Interviewer: What is the target?

Designer: A periplasmic mercury ion-binding protein from Alphaproteobacteria, or possibly one domain of it. All structures and binding changes here come from computation, with no lab measurement.

Interviewer: The target's sequence is MAAPQQARIEVSELFCPSCPLIAAQAVKSIDSVEIIEGDYDQDAETIVFLVSFDDAVTNAEEIADAPFEYGYPGRVLEMLTGS

The starting binder, a 94-residue minibinder, is SSLSSEEMVKKILEIGEKNGVDEELVEKVKEVVEKVKEKRANGQAEEKGENEDLIEMKDLAPLVHIARDPKVSKEDQEKIHDLIAEIVERMEQQ

Predicted complex (target, then binder):
Amino acid sequence: MAAPQQARIEVSELFCPSCPLIAAQAVKSIDSVEIIEGDYDQDAETIVFLVSFDDAVTNAEEIADAPFEYGYPGRVLEMLTGS
Amino acid sequence: SSLSSEEMVKKILEIGEKNGVDEELVEKVKEVVEKVKEKRANGQAEEKGENEDLIEMKDLAPLVHIARDPKVSKEDQEKIHDLIAEIVERMEQQ
């Protein structure tokens, strides 16, 4: 199995206690995506997901866009190569 | 003592209607209520006991949008937050 791509995705405007959970489910709904870590900052209302994905199936921008359906802006913070 | 997922969604609906949230959004939440009622009538809740995976992930979107609506008071936003958190917690425990 080839090493999957990894990225850090920041999701913001998590104004409610359930928001980070909803954001996580939205990200996980994208084919091939797995969440390795989540770093929730309640004061900033953000969570940063470390995700892995198959770049033949999806890409980091598509993953970052998934929470927008729920009103949560997302953005790619960084792409991680080889790890 | 705990509310069912249907009852929790209905409470969110009532809060949205009370605050005058957009009717299109209200209708989407009403559709969630009807979906849950239909699944319960088909015996899906009974098979899992009182467990509540009757609500799908995509059904949460209109609930969150009510909570975001600026017409909803801060006090009512907190009530909606608590209800959504409970729904999500139950989804994860299945």

Where do they meet?

Designer: The binder's third and fourth helices cover a site that includes the target's helical S18, L21, I22, Q25, E69 and Y70, and its loop residues F15, C16, P17, G71 and Y72.

Interviewer: Take the binder's I to L at position 84. What is the net effect?

Designer: A predicted gain in binding, making this the running best. Both side chains, on helix 4, only graze the target's S18 and I22, and binder H81 loses contact with target F15. The contacts don't explain the gain, though leucine generally suits helices better.

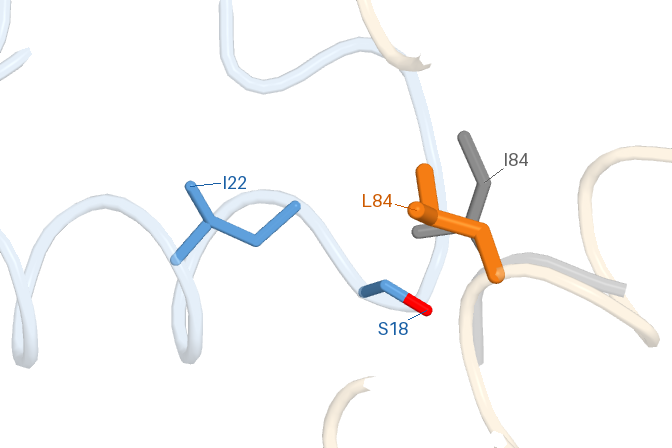
I to L at position 84 beside target S18 and I22, with the old side chain gray, the new orange and the target blue. These views use one predicted model apiece and draw its polar contacts as dashes; the description keeps to bonds found in a majority of the models.

Interviewer: Does A to V at position 85 make the association less stable?

Designer: Yes, in the prediction, so alanine stays. It skims the target's S18 from helix 4, whereas valine rests against P17 and S18. Extra contact evidently needn't help.

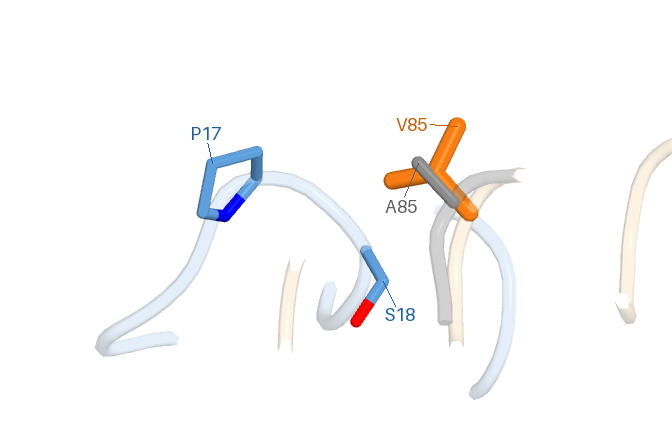
A to V at position 85, with target P17 and S18.

Interviewer: How does M to V at position 57 compare with the running best?

Designer: It is predicted to outperform it and is kept. Methionine on helix 3 reaches the target's I22, Q25, A26 and Y70. Valine retains Q25 and Y70, including a backbone hydrogen bond to Y70. A compact hydrophobic residue may settle there more easily.

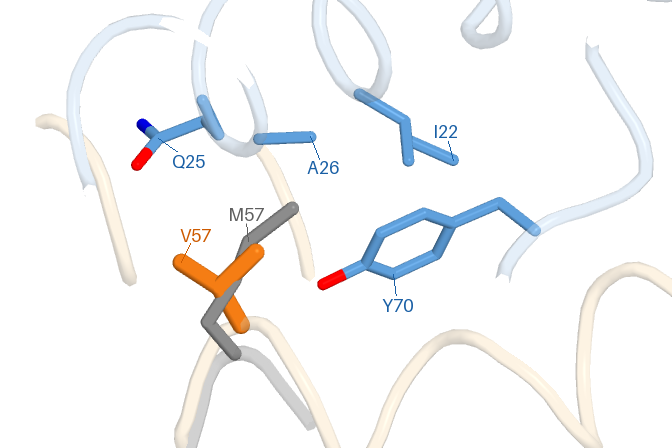
M to V at position 57, with target I22, Q25, A26 and Y70.

Interviewer: Suppose we introduce K to N at position 58 and R to V at position 68. Does binding drop?

Designer: It is predicted to drop sharply, so both are discarded. On helix 3, K58 forms a salt bridge with target E69, while R68 pairs with E13, lies against F15 and hydrogen-bonds to G71's backbone. The variant has no reliable placement, and neither mutation can be blamed individually.

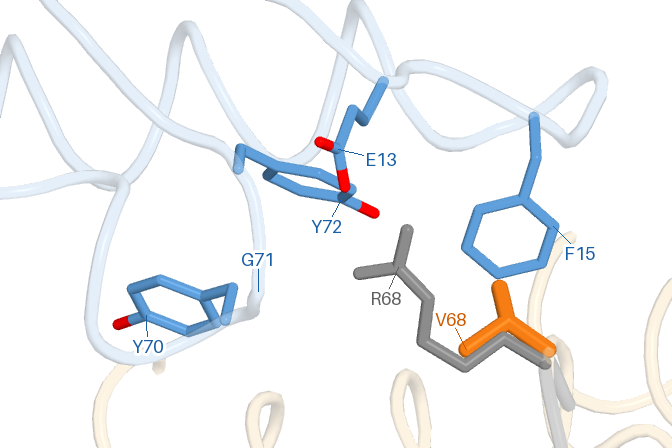
R to V at position 68, overlaid on the earlier design's pose, with target E13, F15, Y70, G71 and Y72.

Interviewer: What is the net effect of V to L at position 88?

Designer: A large predicted loss, so valine remains. From helix 4 it meets the target's L21 and I22. Leucine holds only I22, which binder L60 lets go of, although binder E92 gains a hydrogen bond to Q25. The longer side chain may disturb this hydrophobic patch.

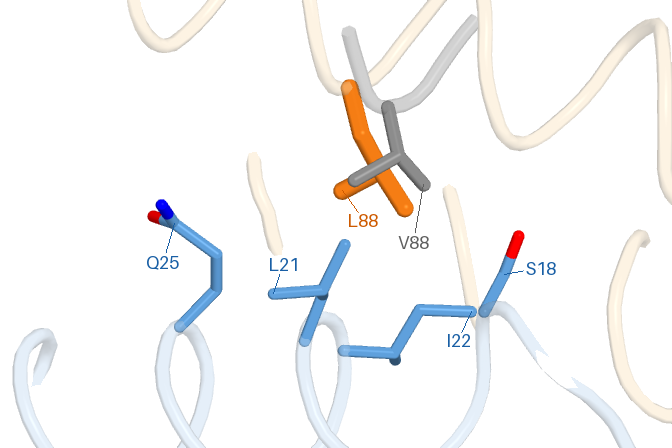
V to L at position 88, with target S18, L21, I22 and Q25.

Interviewer: Is the complex less stable with L to N at position 84?

Designer: Much less, as modelled, so leucine stays. It brushes target S18, asparagine brushes S18 and I22, and binder A67 loses F15. A polar residue with a poor helix preference may unsettle the binder itself.

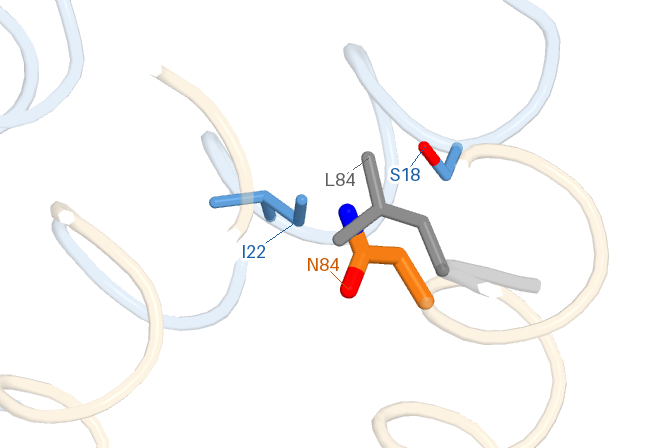
L to N at position 84, with target S18 and I22.

Interviewer: How would you rate A to V at position 61?

Designer: It probably matches the running best in predicted binding and isn't adopted. Both residues sit on helix 3 against the target's E69 and Y70, so a little extra bulk seems tolerated.

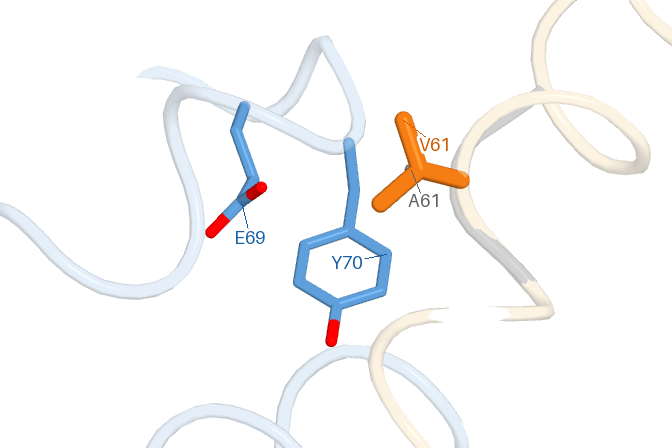
A to V at position 61, with target E69 and Y70.

Interviewer: Assume V to F at position 57 with A to M at position 61. Does binding fall?

Designer: Yes, it is predicted to fall steeply, and neither is kept. The original pair flanks target Y70, and the enlarged pair yields no trustworthy pose. Crowding is plausible, from either or both.

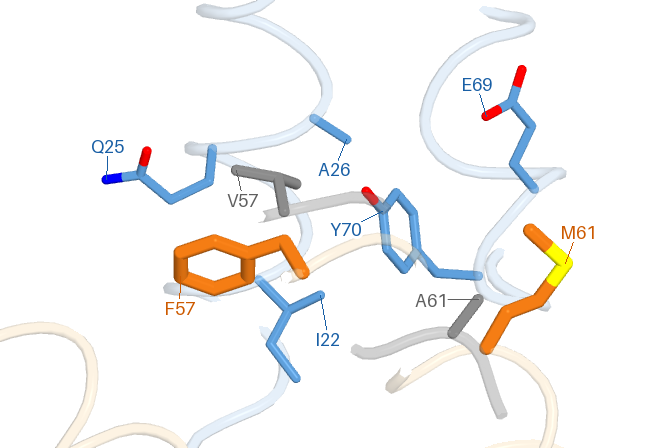
V to F at position 57 and A to M at position 61, with target I22, Q25, A26, E69 and Y70.

Interviewer: What does A to M at position 61 do alone?

Designer: It brings a large predicted loss and is rejected. Methionine still meets the target's E69 and Y70, but despite some new contacts elsewhere, binder V64 loses F15 and Y72, and binder A67 loses F15. Its length may lever helix 3 off those aromatics.

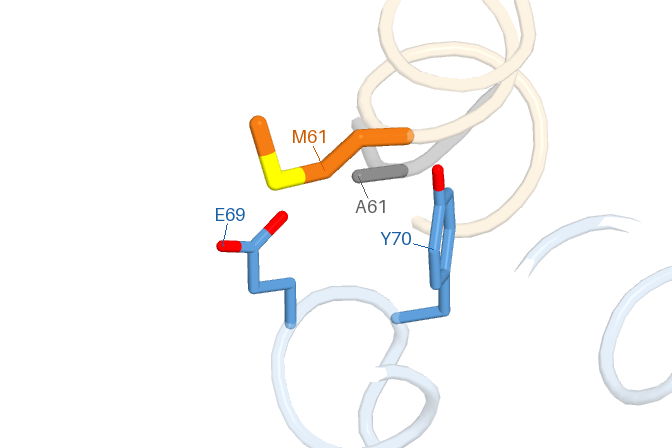
A to M at position 61, with target E69 and Y70.

Interviewer: Do A to M at position 67 and H to D at position 81 destabilize the association?

Designer: No, it is computed to be more stable, and both join the running best. On helix 3, methionine adds target C16 to alanine's F15 contact. On helix 4, aspartate gives up histidine's C16 contact, keeps P17, and hydrogen-bonds to S18's side chain and backbone. Binder Q77 also reaches F15. A carboxylate suits the exposed backbone near a helix's start, but the credit can't be divided.

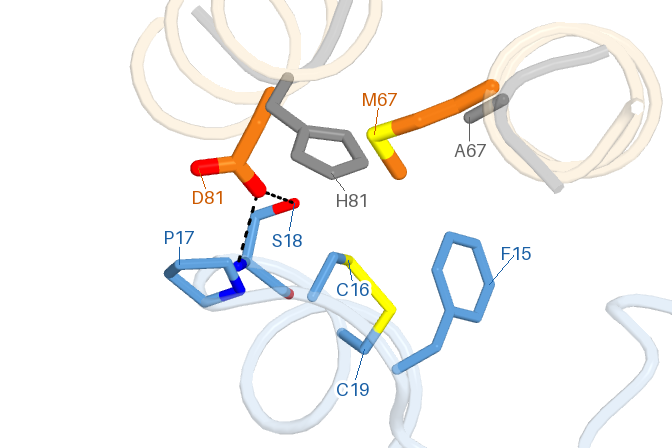
H to D at position 81 and A to M at position 67, with target F15, C16, P17, S18 and C19.

Interviewer: How do K to N at position 58 and D to E at position 81 compare?

Designer: They are expected to underperform badly, so neither stays. Lysine and asparagine both just skirt the target's E69 and Y70. Glutamate preserves the S18 hydrogen bonds, but binder Q77 loses F15 and L84 loses I22. Its extra length may shift helix 4, though N58 could also be responsible.

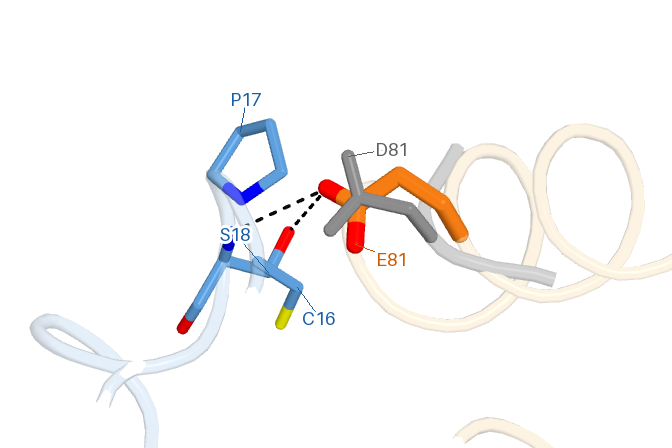
D to E at position 81, with target C16, P17 and S18.

Interviewer: With R to D at position 68 and E to D at position 92, does binding drop?

Designer: Yes, a drop is predicted, and the pair is set aside. D68 keeps target F15 but loses arginine's hold on G71, while binder V64 loses F15 and Y72, and L60 loses I22. On helix 4, D92 turns faint contacts into a hydrogen bond with Q25 and a salt bridge with K28, apparently without compensating.

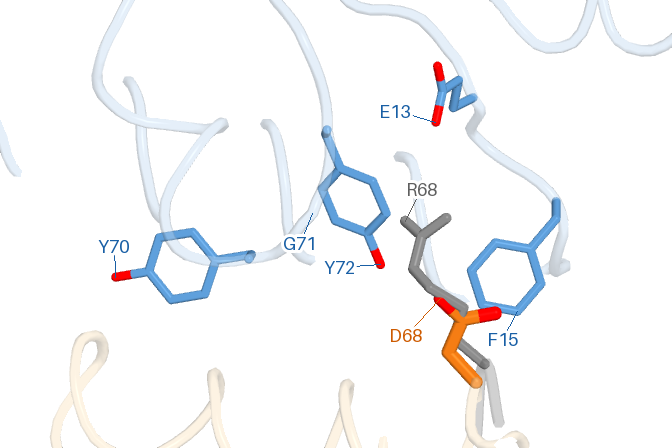
R to D at position 68, with target E13, F15, Y70, G71 and Y72.

Interviewer: What is the net effect of K to R at position 58 with A to T at position 85?

Designer: Essentially none is predicted, so the running best stands. Arginine makes a salt bridge with target E69, which lysine only approaches. Threonine lightly touches S18, as alanine does, and also L21. Both may be neutral, or they may cancel.

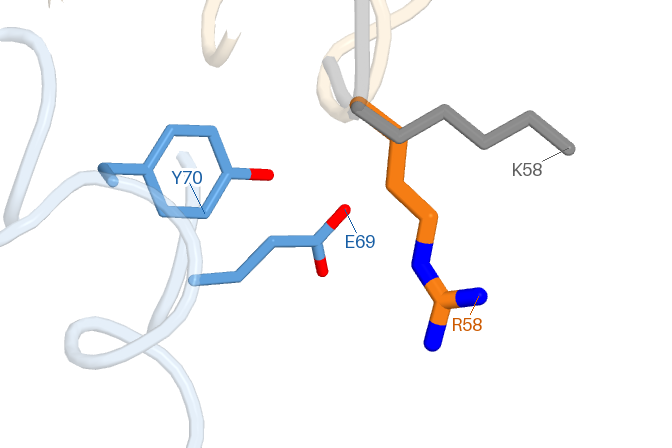
K to R at position 58, with target E69 and Y70.

Interviewer: Do V to Q at position 57 and R to F at position 68 make the complex less stable?

Designer: Far less, by prediction, and both are dropped. The binder docks differently. Q57 abandons the target's Q25 and Y70 for F15, P17 and Q42, while F68 leaves F15 and G71 for a largely hydrophobic patch including I35, I47 and F49. Either change could undermine the original pose.

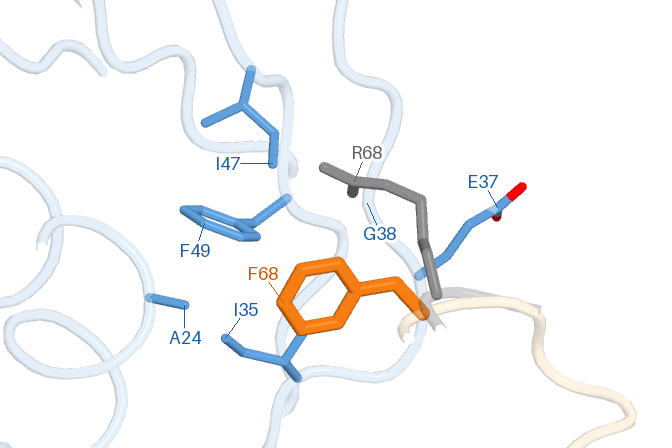
R to F at position 68, with the old binder overlaid on the new pose, beside target A24, I35, E37, G38, I47 and F49.

Interviewer: How does M to L at position 67 fare?

Designer: It likely underperforms in modelled binding, so methionine remains. Both contact the target's F15 and C16, but binder Q77 loses F15. An unbranched, flexible chain may fit this loop better.

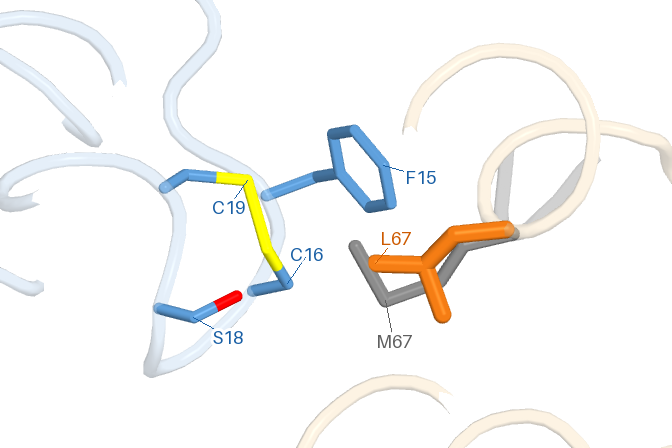
M to L at position 67, with target F15, C16, S18 and C19.

Interviewer: Assume E to D at position 92 by itself. Does binding drop?

Designer: No, it is predicted to stay level, and glutamate is retained. Aspartate again bonds with the target's Q25 and K28, which glutamate scarcely reaches, perhaps too exposed to water to matter. This points to D68 as the cause of the earlier pair's loss.

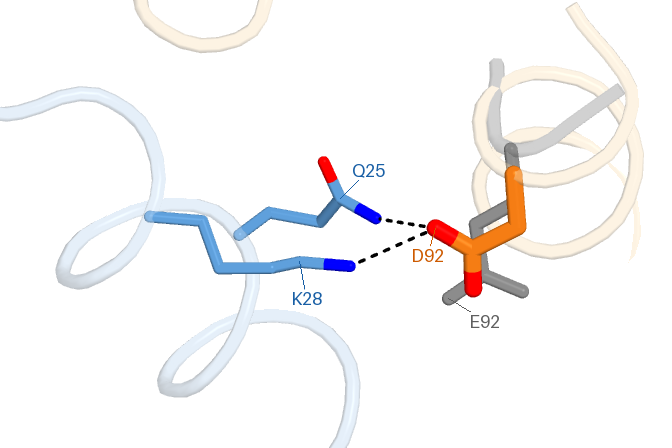
E to D at position 92, with target Q25 and K28.

Interviewer: Which design is best overall?

Designer: The one carrying L84, V57, M67 and D81, predicted to bind far better than the start, with a confidently modelled interface: SSLSSEEMVKKILEIGEKNGVDEELVEKVKEVVEKVKEKRANGQAEEKGENEDLIEVKDLAPLVHIMRDPKVSKEDQEKIDDLLAEIVERMEQQ

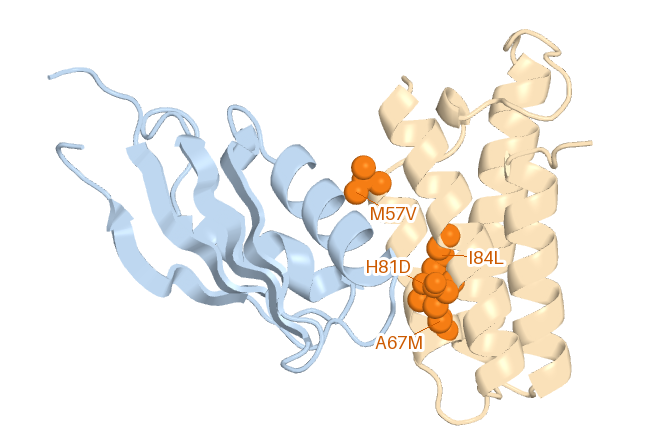
The final complex, target pale blue and binder pale orange, with side chains that differ from the start as orange spheres.

Interviewer: So what does this target want?

Designer: The predictions favor a closely fitted hydrophobic face. That means compact valines at binder positions 57 and 88, by the target's Y70 and L21 respectively, a small residue at 61, and leucines at 60 and 84 against I22. V64, M67 and R68 surround target F15. For polar anchors, they favor R68 and H65 bonding to the target's backbone at G71 and E69, and aspartate at 81 facing S18.

They disfavor long side chains at 61 and 88, asparagine at 84, valine at 85, leucine at 67 and, on evidence from paired mutations, replacing R68. Extra salt bridges at the rim bring no predicted gain.